The target is the uncharacterized protein YwjG from Bacillus subtilis.

Target sequence: MLKIFTTQLTGIFSRIQDKESDAIEDGARLLAQAVISGHSIYLYGANELQGVFYEATESKEPFPSVKAFPENAEEVTESDRVLMFCSGTGTAEEQELAKELYEKGAGVVCVSPAAKDSAGIEQYCDVHIDSKLKMPLVPDEDGTRYGFPSLMTALYVYHALSFTLKEILQEYA

Starting minibinder sequence: SLADDIRKALRELGKKIEREEKKIEEAEESEDGEEVIEEAIKMLKIHIPRALNRIAWFIERFG

The predicted pose of the binder on its target:
């Protein structure tokens, strides 16, 4: 099973690299606006995706200008940027939150699998990055599937954003 | 490049406009259509200034 999991996961990383590099650069440039202007990047992580925030703040290479997404979204200003790692294609609550932020003028970058007909969170964000993780990766004996590495794929996108942001900031430092 | 960033922003705006236009078209055939149309118009009024503001920011900071 580990070979299957590794192969499938590596395939996801390759598809993100191949298909989402432009969205990742767009997202990083939007986030850079907060860093350059001395404002905040608020990081939202649904459920286990809160692990991205701990990587961003507690690692040896912290993400610049990042803060935890506040309980009160009113604290987010139009000069701030928001990086959202969403549940699935975005729950109704997450979509309403993204819509609120989008309407007030805050720059919104969303990371999630793409919804059919773009009906998910991507309709309420400035940049959407497709995480490509739509179903569990490992087949079980009964035809069901297991192994849903949501945080692993989110962290891949997170690091891609972090590296790209670093390059952008060096251009304008 | 700055030109590439501008083209991408305009292309994404086009996608958002097309999505809202489709919602309006479908809602015109529905009993609940007025609320859907009002919401789509509200989102169109937001999409355009957002895209222009994003482009202006790129030009000012990176152009």

All structures and outcomes here are computed rather than measured, with each ranking reflecting how a structure prediction model judges that variant's interface.

## Round 1: Trp57Phe

The starting binder has no reliable placement on the target, so its Trp57, in helix 2, has no clear partners. What does Trp57Phe do?

Prediction: The variant ranks about the same, and the start remains the working design. With the smaller ring, the binder still finds no definite site.

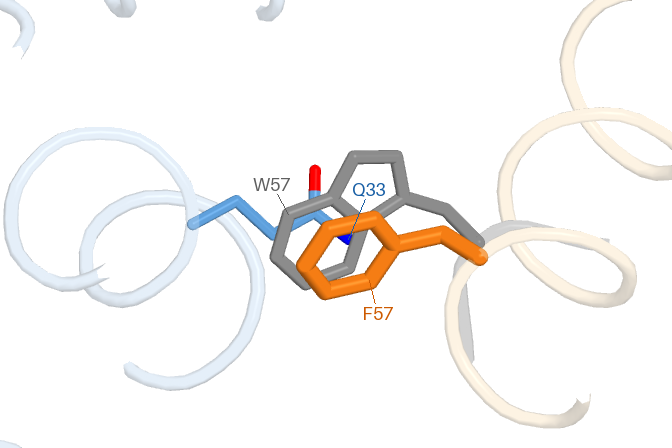
Trp57Phe is shown with target Gln33, with the old side chain in gray, the new one in orange and the target residue in blue. Only one of the repeated predictions is pictured each time, with dashes for its possible hydrogen bonds; the text goes by what most predictions agree on, which may be fewer bonds.

## Round 2: Lys8Arg

Binder Lys8, in helix 1, likewise has no contacts to go by. How does Lys8Arg fare?

Prediction: It ranks higher and becomes the working design. The binder now settles on the target, where Arg8 lies against Asp22 and forms salt bridges with Asp22 and Asp26. Since the charge is unchanged, the benefit probably comes from arginine's broad guanidinium group, which can span carboxylates a helical turn apart.

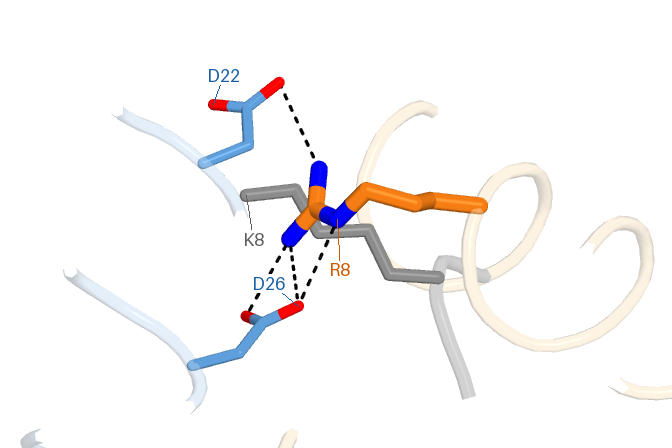
Lys8Arg is shown with target Asp22 and Asp26.

## Round 3: Asp5Lys + Arg50Lys

In binder helix 1, Asp5 sits near the target's similarly charged Asp26. In helix 2, Arg50 touches target Tyr102 and Gly105, hydrogen-bonds to the backbone of Tyr102 and Ala106, and forms a salt bridge with Asp126. What follows from Asp5Lys + Arg50Lys?

Prediction: The pair ranks higher, and both substitutions are kept. Lys5 pairs with target Glu25, although positive Arg29 is close. Lys50 preserves the backbone bonds and salt bridge, and binder Phe62 replaces Arg61 against target Arg29. Relief of repulsion at position 5 is a plausible cause, but neither substitution is tested alone.

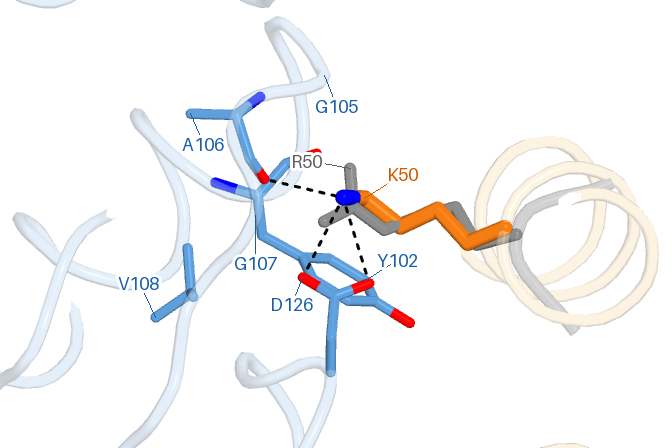
Arg50Lys appears with target residues including Tyr102, Gly105, Ala106 and Asp126.

## Round 4: Glu12Arg + Arg54Tyr

Binder Glu12, in helix 1, has no consistent partner. Arg54, in helix 2, forms a salt bridge with target Asp26 and hydrogen-bonds to the Asp126 backbone. What happens with Glu12Arg + Arg54Tyr?

Prediction: The variant ranks far lower and is dropped. It cannot be placed reliably, so no contacts are available to explain the fall.

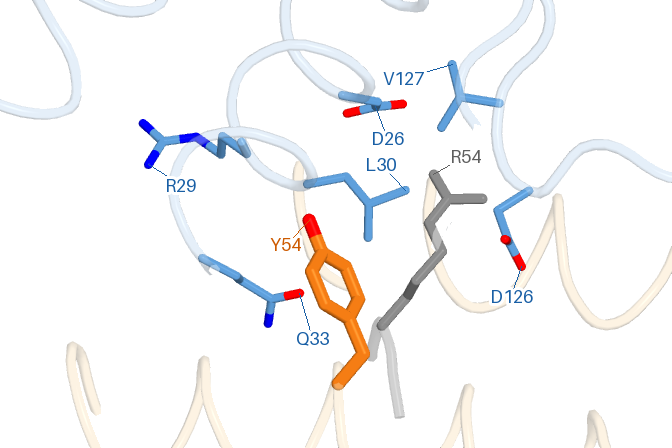
Arg54Tyr is shown with target Asp26, Arg29, Leu30 and Asp126.

## Round 5: Lys50Gln + Arg61His

Binder Lys50 engages target Tyr102, Ala106 and Asp126. Near the end of helix 2, Arg61 rests on target Tyr172 and hydrogen-bonds to the Glu171 backbone. Where does Lys50Gln + Arg61His rank?

Prediction: It ranks lower, so the working design stands. The binder sits differently, with Gln50 against target Arg29 and His61 lacking a lasting contact. Neutral glutamine cannot form the salt bridge to target Asp126, which may release an anchor.

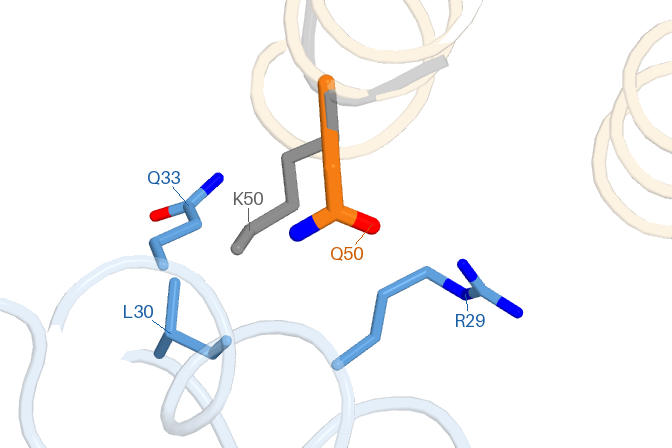
Lys50Gln is shown with target Arg29, Leu30 and Gln33, with the earlier binder overlaid on the variant's pose.

## Round 6: Glu12Arg + Arg61His

Binder Glu12 still has no regular partner, while Arg61 meets target Glu171 and Tyr172. What comes of Glu12Arg + Arg61His?

Prediction: This combination ranks higher and is carried forward. Arg12 forms a salt bridge with target Asp26, and His61 stays against Tyr172. Binder Arg54 shifts onto target Leu30, giving up its Asp26 salt bridge and Asp126 backbone bond. A positive residue at position 12 probably suits this acidic patch better than a negative one. Both substitutions appeared earlier in lower-ranking pairs, so a pair's result need not apply to each member.

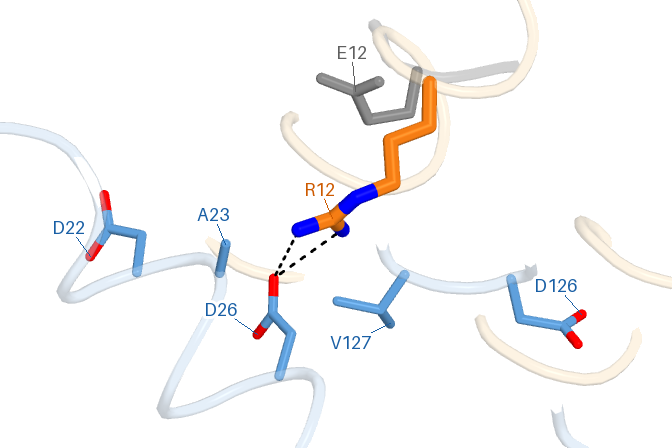
Glu12Arg appears with target Asp22, Asp26 and Asp126.

## Round 7: Lys23Glu + Arg54Tyr

In binder helix 1, Lys23 hydrogen-bonds to target Gln123. Binder Arg54 now touches target Leu30 and bonds to the Asp26 backbone. How does Lys23Glu + Arg54Tyr compare?

Prediction: The pair ranks lower and is set aside. Tyr54 reproduces the arginine's contacts, but Glu23 loses its partner. Some contacts form elsewhere, while salt bridges from binder Lys5 to target Glu25 and from binder Lys22 to target Asp117 disappear. Reversing the charge at position 23 may contribute, though its effect is not isolated.

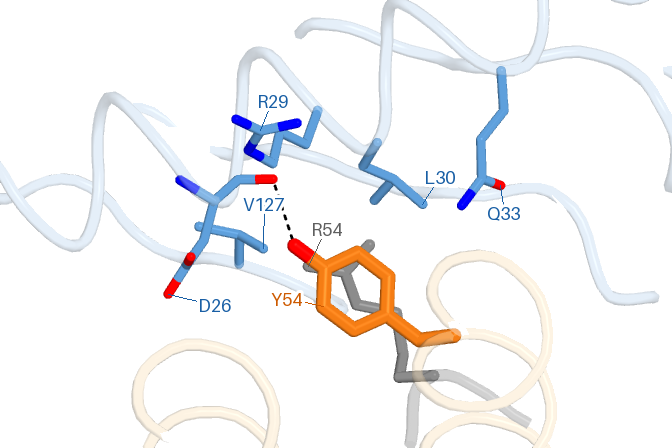
Arg54Tyr is drawn with target Asp26, Arg29, Leu30 and Gln33.

## Round 8: Arg54Ile + Phe62Tyr

Binder Arg54 contacts target Asp26 and Leu30, and Phe62, at the end of helix 2, leans on target Arg29. What is the effect of Arg54Ile + Phe62Tyr?

Prediction: The ranking is essentially unchanged, and neither substitution is kept. Ile54 touches target Asp126, while Tyr62 finds no stable partner. Binder Trp57 gains target Ile36, and binder Lys50 loses its bond to the target's Tyr102 backbone. Such gains and losses may cancel, and position 54 appears not to require a charge.

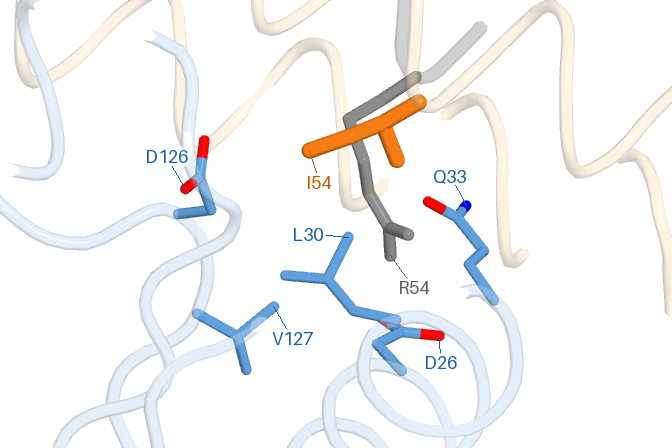
Arg54Ile is shown with target Asp26, Leu30 and Asp126.

## Round 9: Lys16Ile + His47Trp

From binder helix 1, Lys16 hydrogen-bonds to the backbone of target Glu122, Gln123 and Cys125. From helix 2, His47 lies against target Tyr102 and hydrogen-bonds to it. What does Lys16Ile + His47Trp do?

Prediction: Ranking far lower, the variant is discarded. It has no dependable pose. Isoleucine's side chain cannot donate hydrogen bonds to backbone carbonyls, and tryptophan may be too bulky for histidine's place, so either could be responsible.

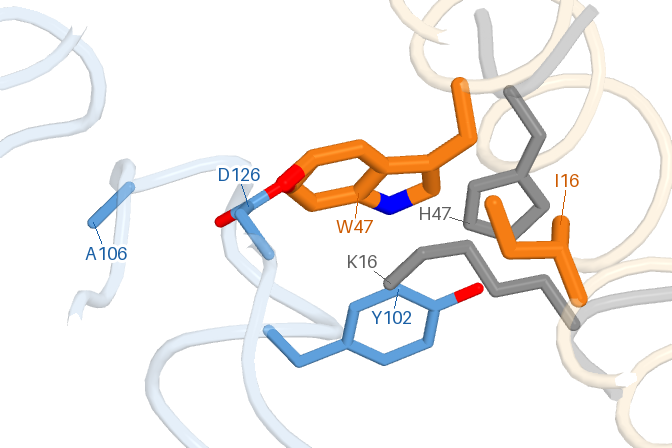
His47Trp and Lys16Ile appear with target Tyr102, Ala106 and Asp126, with the earlier binder overlaid on the variant's pose.

## Round 10: Arg12Asn + Ile46Met + Arg54His

Binder Arg12 pairs with target Asp26. In helix 2, Ile46 rests on target Tyr102 and Glu103, and Arg54 meets target Asp26 and Leu30. How does Arg12Asn + Ile46Met + Arg54His fare?

Prediction: It ranks much lower, leaving the working design as it is. Asn12 only grazes target Asp26, and Met46 keeps Glu103 but loses Tyr102. His54 touches target Leu30 and hydrogen-bonds to Asp126. The lost salt bridge and reduced packing on the tyrosine probably outweigh the new contacts.

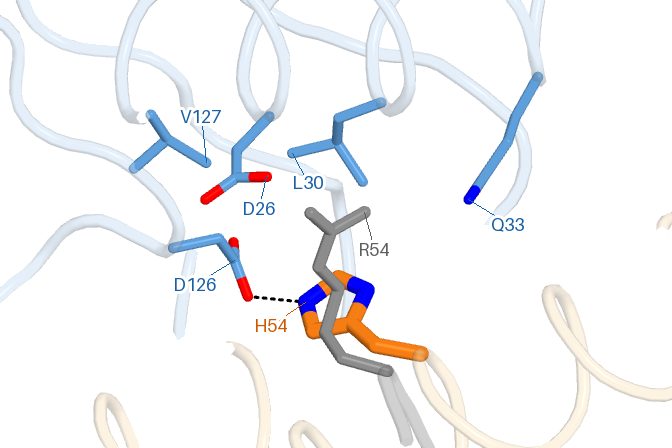
Arg54His is drawn with target Asp26, Leu30 and Asp126.

## Round 11: Met43Glu + Lys50Arg + Trp57Phe

Along binder helix 2, Met43 lies on target Tyr102 and Tyr124, Lys50 links to target Tyr102, Ala106 and Asp126, and Trp57 touches target Gln33. What results from Met43Glu + Lys50Arg + Trp57Phe?

Prediction: The set ranks far lower and is not adopted. The binder's placement becomes uncertain. Arg50 was compatible with this site earlier, so a likelier suspect is charged Glu43 facing the target's aromatic rings and acidic Glu103, though this round cannot separate the causes.

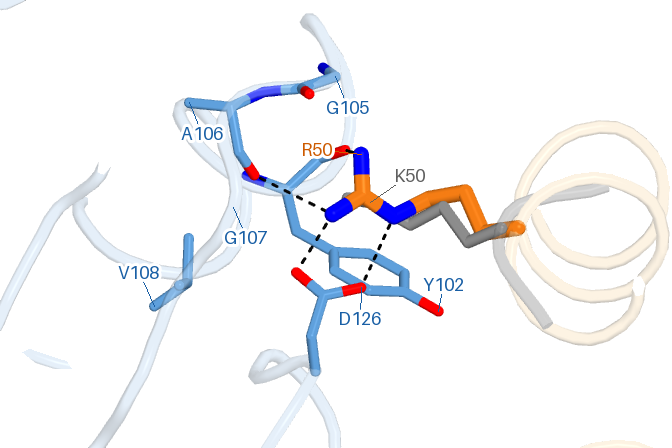
Lys50Arg is shown with target Tyr102, Ala106 and Asp126.

## Round 12: His47Leu + Phe62Asp

Binder His47 both touches and hydrogen-bonds to target Tyr102, while Phe62 rests against target Arg29. Where does His47Leu + Phe62Asp rank?

Prediction: It ranks far lower, and both substitutions are dropped. No trustworthy pose emerges. Leucine cannot supply histidine's hydrogen bond, and aspartate removes a broad nonpolar surface. Either loss might matter.

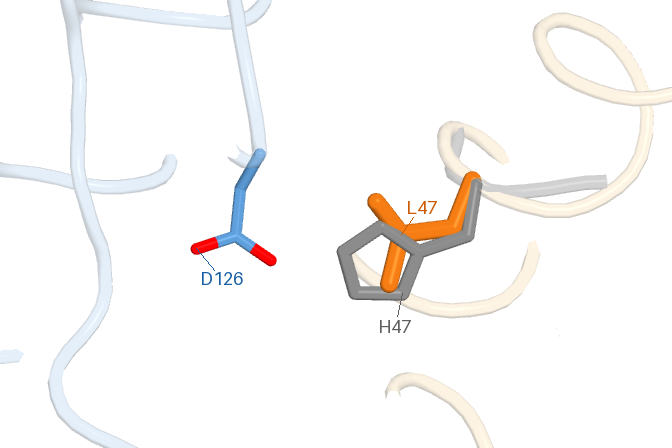
His47Leu appears with target Asp126, with the earlier binder superimposed on the variant's pose.

## Round 13: Lys42Asn + Ile46Tyr + Lys50Val

In binder helix 2, Lys42 forms a salt bridge with target Glu103, Ile46 covers target Tyr102 and Glu103, and Lys50 bonds to target Asp126 and nearby backbone. What happens with Lys42Asn + Ile46Tyr + Lys50Val?

Prediction: The working design stays, as this variant ranks much lower. It has no well-defined position on the target. Removing both lysines' salt bridges while enlarging the residue between them plausibly disrupts this stretch of the interface.

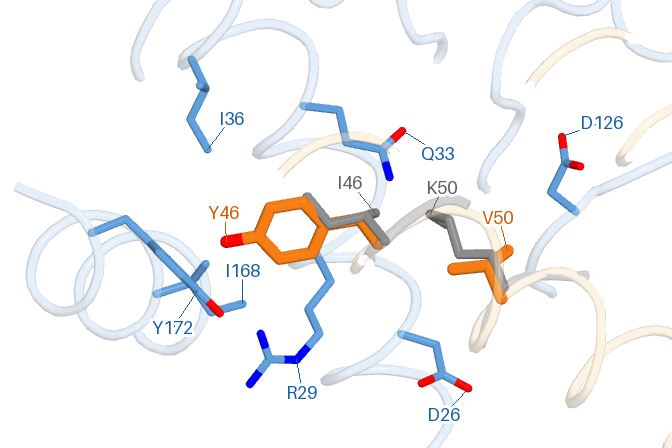
Ile46Tyr and Lys50Val are shown with target Arg29, Gln33, Ile36 and Tyr172, with the earlier binder overlaid on the variant's pose.

## Round 14: Met43Thr + Lys50Leu

Binder Met43 contacts target Tyr102 and Tyr124, and Lys50 makes polar links to target Tyr102, Ala106 and Asp126. How does Met43Thr + Lys50Leu compare?

Prediction: This pair ranks far lower and is rejected. The binder adopts another pose, with Thr43 hydrogen-bonded to target Ser118 and Leu50 among target Lys99, Tyr102, Glu103 and Tyr124. Leucine cannot replace lysine's polar bonds, which may explain why it moves to the tyrosine patch.

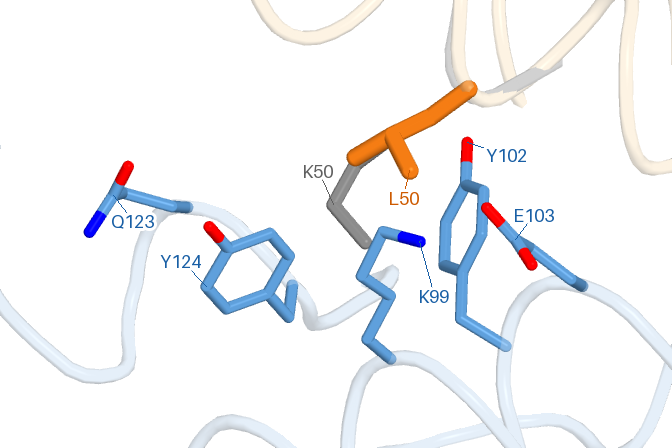
Lys50Leu appears with target Lys99, Tyr102, Glu103 and Tyr124, with the earlier binder superimposed on the variant's pose.

## Round 15: Lys5Leu + Arg54Phe + Trp57Phe

Binder Lys5 pairs with target Glu25 but also lies against positive Arg29. Binder Arg54 meets target Asp26 and Leu30, and Trp57 touches target Gln33. What comes of Lys5Leu + Arg54Phe + Trp57Phe?

Prediction: The variant ranks far higher and becomes the working design. Phe54 spreads across target Asp26, Arg29 and Leu30, Phe57 reaches target Gln33 and Ile36, and Leu5 only brushes Arg29. Binder Phe58 takes over from Phe62 against that arginine, and binder Arg12 gains a bond to the target's Asp126 backbone. Broader nonpolar packing and less positive charge around Arg29 probably help, but no single substitution can be credited.

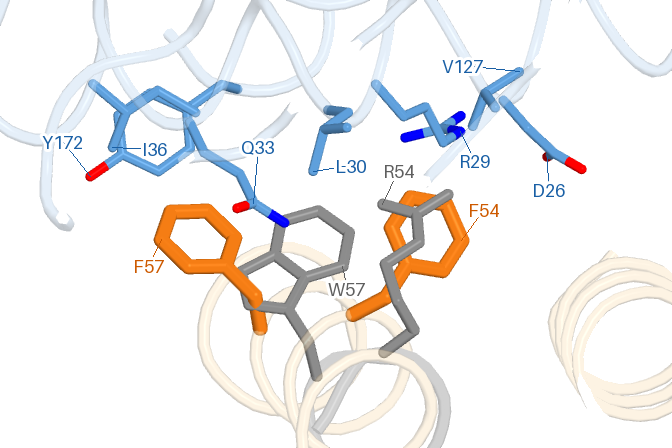
Arg54Phe and Trp57Phe are shown with target Asp26, Arg29, Leu30, Gln33 and Ile36.

## What does this target want from a binder?

The best design comes from round 15 and ranks far higher than the start, with a confidently predicted interface. It carries Asp5Leu + Lys8Arg + Glu12Arg + Arg50Lys + Arg54Phe + Trp57Phe + Arg61His.

Final sequence: SLADLIRRALRRLGKKIEREEKKIEEAEESEDGEEVIEEAIKMLKIHIPKALNFIAFFIEHFG

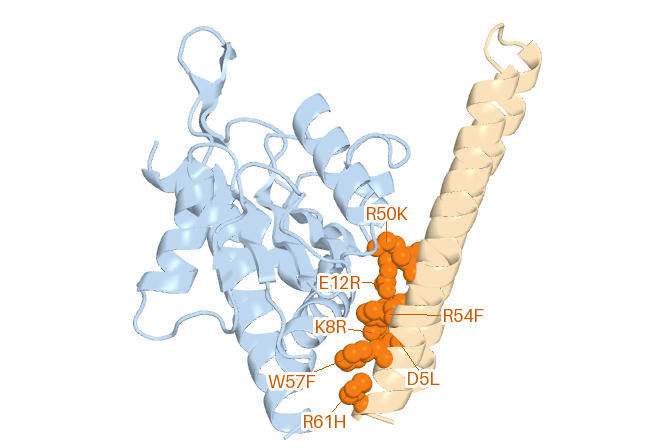
The whole final complex is shown with the target in pale blue, the binder in pale orange and side chains that differ from the start as orange spheres.

On binder helix 1, the predictions favor long, positive side chains: arginines at positions 8 and 12 for the target's Asp22 and Asp26 patch, and Lys16 for the target backbone around Gln123. Only Arg8 shows its benefit as a lone substitution.

In the middle of helix 2, they favor nonpolar Met43 and Ile46 and hydrogen-bonding His47 around target Tyr102. Flanking these, binder Lys42 and Lys50 pair with target Glu103 and Asp126, respectively. Farther along, they favor rings: binder Phe54, Phe57 and Phe58 cover the target helix from Asp26 to Ile36, while binder His61 and Phe62 meet target Tyr172. A ring at position 54 is no guarantee, since the combinations containing tyrosine or histidine there rank lower.

The predictions argue against acidic residues at binder positions 5, 12, 23, 43 and 62, neutral residues at 50, and the loss of hydrogen bonding at 16 or 47. Each of these cautions rests on substitutions made together, so the share of any one position remains uncertain.